The site considered here, on a putative pterin-4-alpha-carbinolamine dehydratase from Pseudomonadota, poses a problem of mixed chemistry. Its largely helical surface sets leucines and phenylalanines among glutamates and glutamines, so a binder must cover nonpolar groups without leaving polar ones short of partners. All structures and outcomes below are computed predictions, untested by experiment.

Target sequence: MSTALSEKTCSACRGGVPSLDTDEAGKLLAEVPEWQLNDDATLLSREFRFDNFRQAMTFAGQVGELAEEQGHHPVITFGWGFCRIETQTRKIHGLHENDFILAAKIDELLN

Starting nanobody (VHH): EVQLVESGGGVVQPGGSLRLSCAASGFTFRLAIMSWVRQAPGKGPEWVSSIDEVFDLILYADSVKGRFTISRDNSKNTLYLQMNSLRPEDTALYYCAKENLGKEDRFNYSSQGTLVTVSS

Predicted structure:
């Protein structure tokens, strides 16, 4: 039995754990296919489009609350008609499963 | 699939009280903006109240301020509307609604609603 990413909970990331390599990140990316990796697979991001600033701000607030609940925090950038989310795990200078768990939960906010 | 099911409507005398409930599923209820909307016979829909716990914002239409209270129980995925000091003009079909973000339809409404009739 496998658990969907969105059903998992982010866990504390201990120092010294290696970041995901490109192959591992690519497998997890398949579960969040609308998200993008940067060139060296150290950052996971998605830009969401909205009709106006109010919608973008509302979404950003929902993402912020979710991040506080999970204990894993992205960079959130929003303006008129958009909200961009960038996540990484700074302790390991790259990506951790937590980044993908958070991404999956963020996607569910639009349900 | 977003699902919203209301209950608690009925017939009540002026000055009476009713509590409406809305059971929700298919979305992240605790983070969603939830609303009550009503439609009286022969009239268009009228917004009643909204609750946004992320920003600590609760809003009411002027016509219901001081008489109605919106609330939610996130552990039960349930939205409530406590209606006190009911008047005949509160007679309407009441719907709960979830605000959509980034979709053409701004709200998901329940399909049925719950009827509130205030009459002597």

Numbering is sequential along each chain and follows no antibody scheme. Initially, binder L101 lies against target F50, Q55, T58 and F59. Binder L31 meets target E65 and L109, while its backbone hydrogen-bonds to Q62. Binder T28 rests on target L109, and binder V54 and F55 together cover target M57, G61 and E65. Binder R30 forms a salt bridge with target E69, and binder K98 hydrogen-bonds to the backbone of target N111. Every replacement is made in the binder, and each mutant is compared with the running best from which it derives.

## Mutant 1: R30H/K98S/L101W

R30H/K98S/L101W is predicted to bind far more weakly than the starting design. No reliable complex emerges, so the new contacts are unknown. Serine is probably too short to reach target N111, and tryptophan may crowd the patch around target F59, but the three effects cannot be separated.

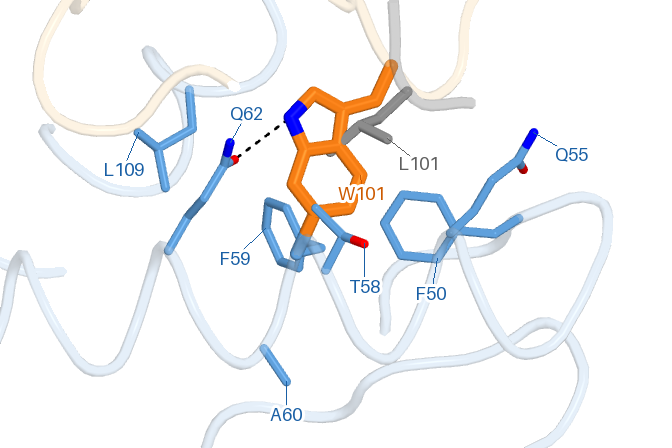
L101W near target F50, Q55, T58 and F59, with the old side chain gray, the new one orange and target residues blue. Only one of the repeated predictions is pictured each time, with dashes for its possible hydrogen bonds; the discussion ignores those that don't recur across predictions.

## Mutant 2: F27Y/T28E/V54Y

With F27Y/T28E/V54Y, predicted affinity is much lower, and the binder cannot be placed with confidence. Binder F27 only grazed target N111. Glutamate at position 28 puts a charge where threonine met nonpolar target L109, while tyrosine may not fit where valine met target G61 and E65.

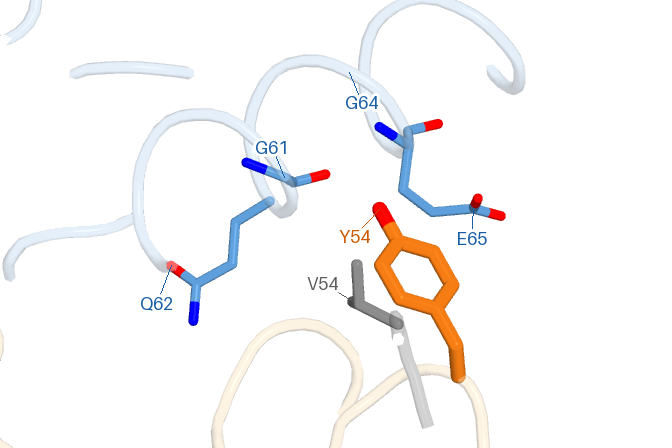
V54Y, laid onto the earlier design's pose, beside target G61, Q62, G64 and E65.

## Mutant 3: R30H

R30H alone is predicted to bind more tightly and becomes the running best. The salt bridge with target E69 gives way to a hydrogen bond, and the side chains remain in contact. The less flexible histidine may engage this exposed glutamate at a smaller entropic cost. The loss in mutant 1 therefore probably involves K98S, L101W or both.

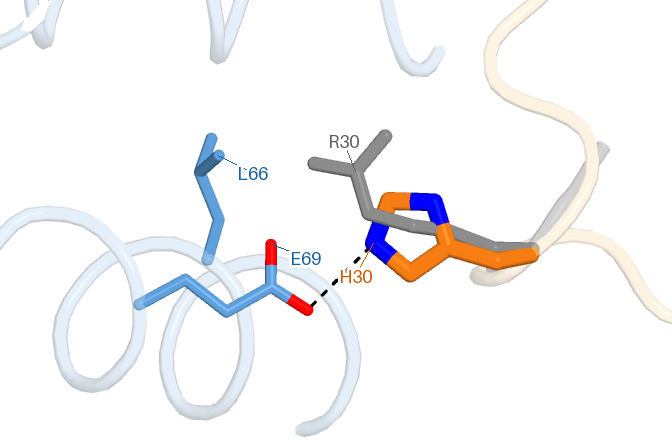
R30H beside target L66 and E69.

## Mutant 4: T28P

T28P is predicted to be strongly deleterious. Threonine rested on target L109, whereas proline only brushes E108 and L109, and binder L101 also loses its contact with target F50. Proline restricts the backbone and lacks an amide hydrogen, so it may reshape the loop and shift the binder.

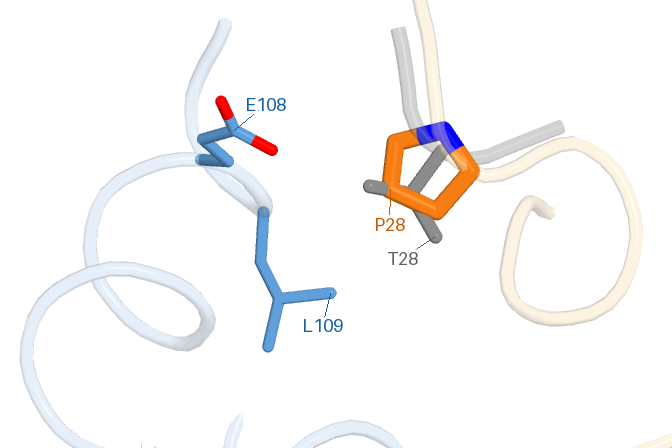
T28P beside target E108 and L109.

## Mutant 5: E53D

E53D is predicted to be neutral and is not retained. Neither acid makes a lasting contact with the target, which may be why shortening the side chain matters little.

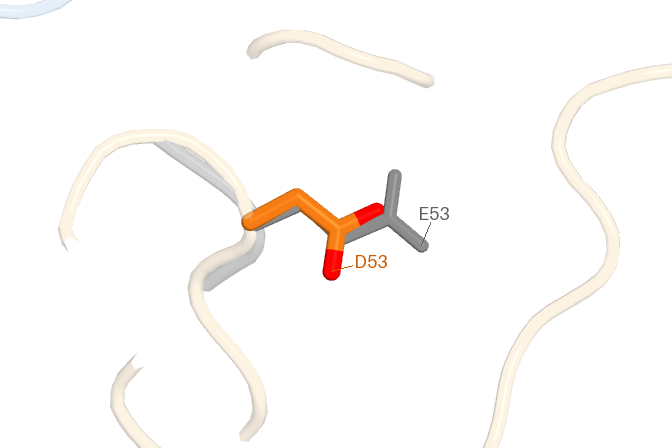
E53D, with no target residue near enough to draw.

## Mutant 6: G26N/F27Y/L31F

Predicted affinity is far lower for G26N/F27Y/L31F, which yields no dependable pose. In the running best, binder G26 grazes target N111, binder F27 lies against it, and binder L31 sits among target E65, L66 and L109. A rigid ring might fit poorly there and disturb the backbone hydrogen bond to target Q62, although the other replacements may contribute.

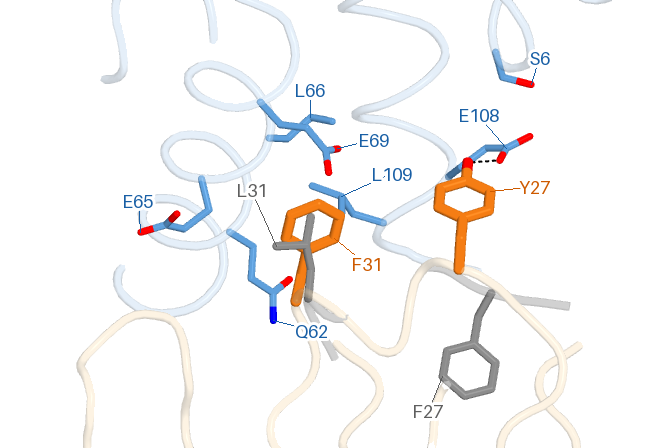
L31F and F27Y, with target residues including Q62, E65, L66 and L109.

## Mutant 7: L101H/G102F

L101H/G102F is predicted to bind more weakly. Histidine keeps the contacts with target F50 and F59 and gains a hydrogen bond to Q62, but loses Q55 and T58. Binder G102 lightly touched target R49, F50 and Q55, whereas phenylalanine finds no stable partner. The new bond seemingly fails to repay the lost packing, though removing a flexible glycine could also matter.

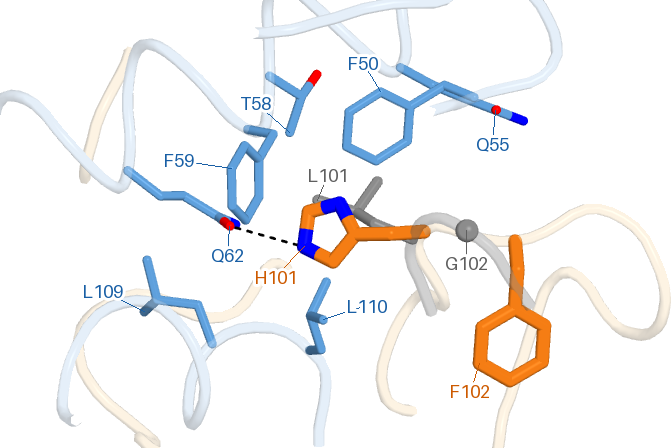
L101H and G102F, with target residues including F50, Q55, T58, F59 and Q62.

## Mutant 8: T28P/I33V

For T28P/I33V, predicted affinity is much lower. Proline again only skims target E108 and L109, and this time binder F55 loses target M57. Position 33 stays in marginal contact with target T58 and Q62. Since T28P alone causes a large loss, it is the likely cause here.

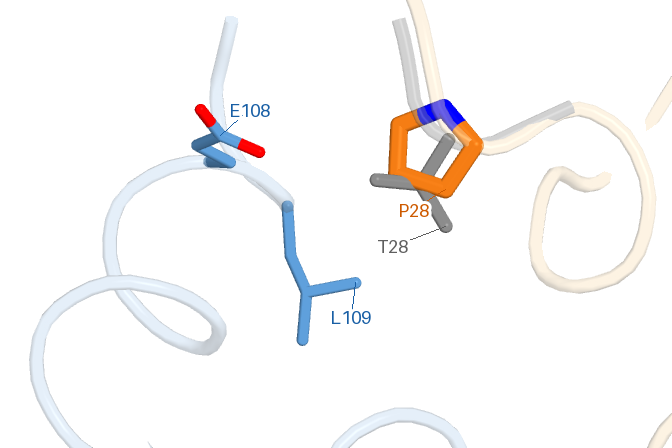
T28P in the double mutant, beside target E108 and L109.

## Mutant 9: I33V/E104K

I33V/E104K leaves predicted affinity essentially unchanged and is not carried forward. Valine, like isoleucine, scarcely reaches target T58 and Q62, and position 104 has no persistent target contact with either charge. This supports attributing the previous loss to proline.

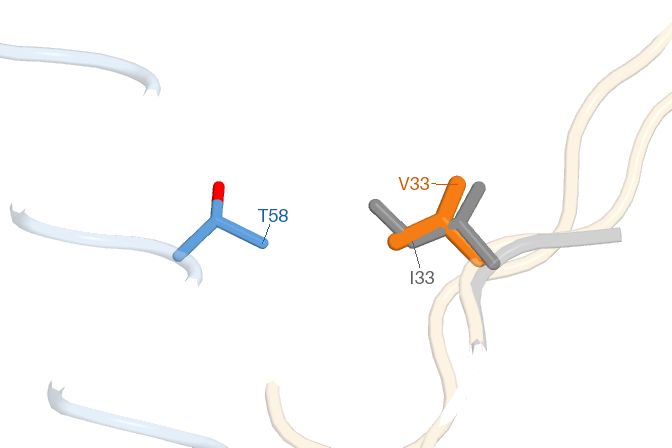
I33V near target T58.

## Mutant 10: D105E/R106K

D105E/R106K is predicted to be beneficial, and both replacements join R30H in the running best. Each preserves charge, and neither position engages the target steadily before or after. The contacts do not explain the gain.

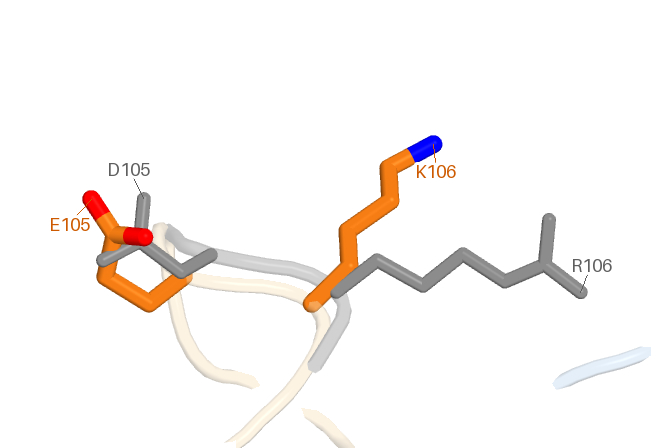
R106K and D105E, with no target residue within drawing range.

## Mutant 11: H30Q/N100E/G102S

H30Q/N100E/G102S is predicted to bind much more weakly, and its placement is uncertain. Glutamine can donate a hydrogen bond but may not reproduce the fit of histidine against target E69. Binder N100 only brushed target N111, the terminal residue, whose carboxylate might repel a glutamate. Serine at position 102 could also constrain the loop, so no single cause can be assigned.

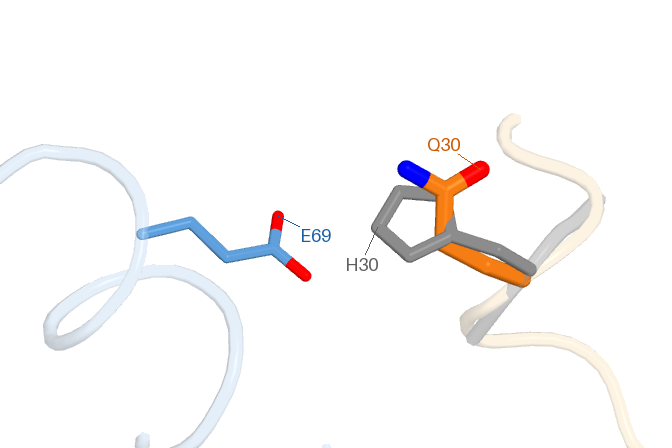
H30Q, laid onto the earlier design's pose, beside target E69.

## Mutant 12: E53D

On the updated running best, E53D is again predicted to be neutral and is set aside. Position 53 still lacks a steady partner on the target with either side chain.

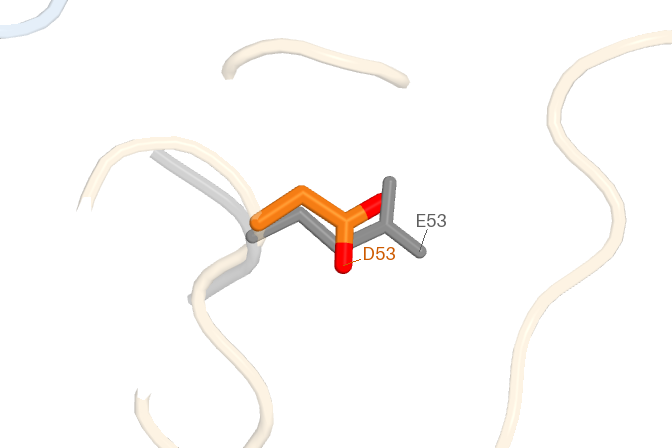
E53D, with no target residue close enough to appear.

## Mutant 13: E53D/D56N/N108D

E53D/D56N/N108D is predicted to bind about as tightly as the running best, which stays in place. One negative charge is removed and another added, all at positions without sustained target contact before or after.

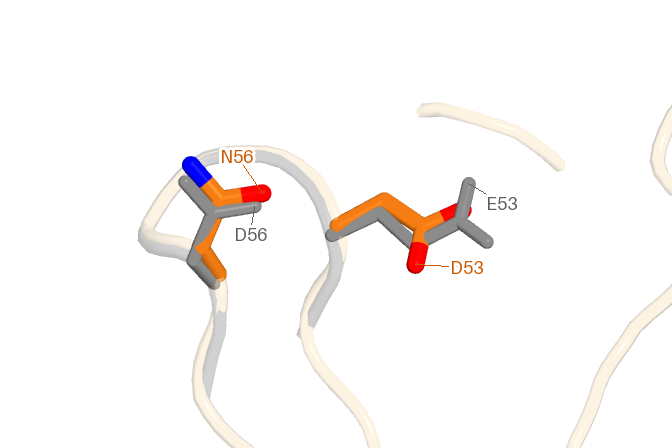
E53D and D56N, with no target residue near enough to show.

## Mutant 14: L57T/E104K/N108D

Predicted affinity is higher with L57T/E104K/N108D, and all three replacements are carried forward. None of the old or new residues touches the target consistently, so the contacts offer no explanation. E104K and N108D each appeared in a neutral mutant, which hints at L57T, but that replacement is not isolated and the combination may be what counts.

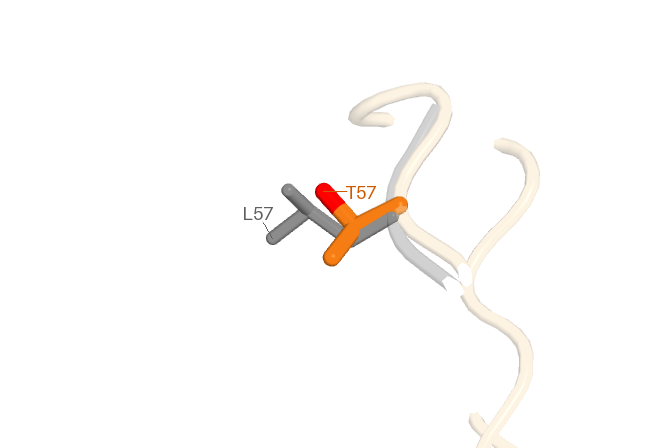
L57T, with no target residue close enough to draw.

## Mutant 15: H30K/F55V/L101F

H30K/F55V/L101F is predicted to be highly deleterious and gives no trustworthy complex. All three replacements alter contacting residues. Lysine could pair with target E69, but may share the disadvantage of flexible arginine. Valine offers less surface than phenylalanine to target M57 and G61, and a ring at position 101 may fit target F50 and F59 less well than leucine.

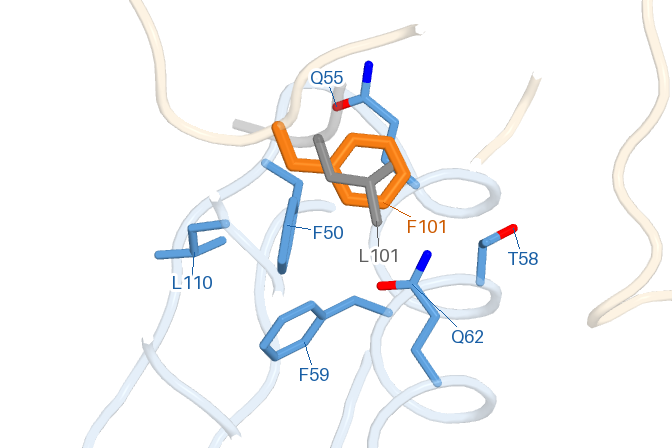
L101F, with target residues including F50, Q55, T58 and F59.

## Mutant 16: L31F/L101K/G102Y

L31F/L101K/G102Y is predicted to bind far more weakly, with no well-defined pose. It removes both leucines that contact the target most broadly. Lysine would bring a charge against target F50 and F59, phenylalanine may crowd target L66 and L109, and tyrosine adds bulk where glycine grazed target R49 and F50. Their separate contributions are unknown.

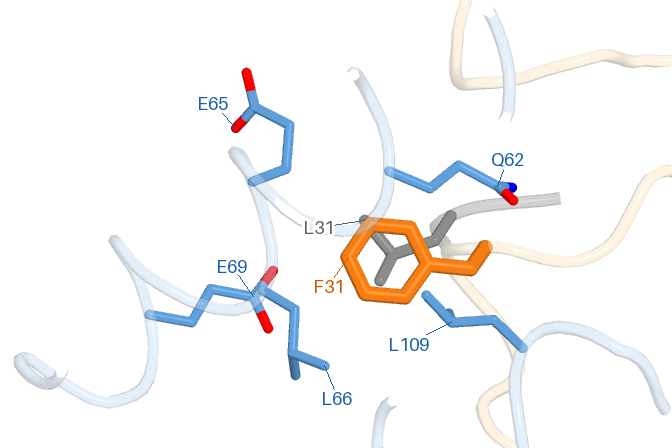
L31F among target Q62, E65, L66, E69 and L109.

## The resulting design

The overall best is mutant 14, which carries R30H/L57T/E104K/D105E/R106K/N108D. It is predicted to bind far more tightly than the starting design, through a confidently modelled interface.

Final sequence: EVQLVESGGGVVQPGGSLRLSCAASGFTFHLAIMSWVRQAPGKGPEWVSSIDEVFDTILYADSVKGRFTISRDNSKNTLYLQMNSLRPEDTALYYCAKENLGKKEKFDYSSQGTLVTVSS

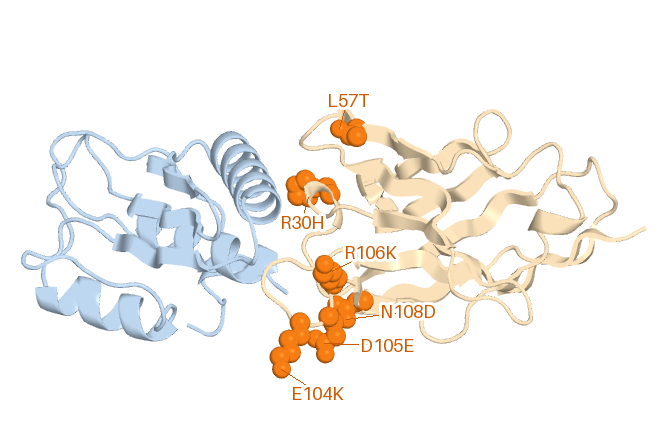
The final complex, with the target pale blue, the binder pale orange and side chains that differ from the start as orange spheres.

## What the target wants from a binder

The predictions favor leucine at binder positions 31 and 101. The first lies against target E65, L66 and L109, with a backbone hydrogen bond to Q62, and the second covers target F50, Q55, T58 and F59. At position 30 they favor histidine over arginine as the partner for target E69.

Around these, compact T28 meets target L109, small nonpolar V54 meets target G61, and aromatic F55 covers target M57 and G61. Binder K98 donates a hydrogen bond to the backbone of target N111, and binder K103 rests against the same residue. Further predicted gains come from positions outside the interface, for reasons the contacts leave open.

The predictions argue most directly against proline at position 28. They also disfavor aromatic rings at position 31, aromatic or charged residues at 101, and replacement of binder G102, although that evidence comes only from mutants carrying several replacements.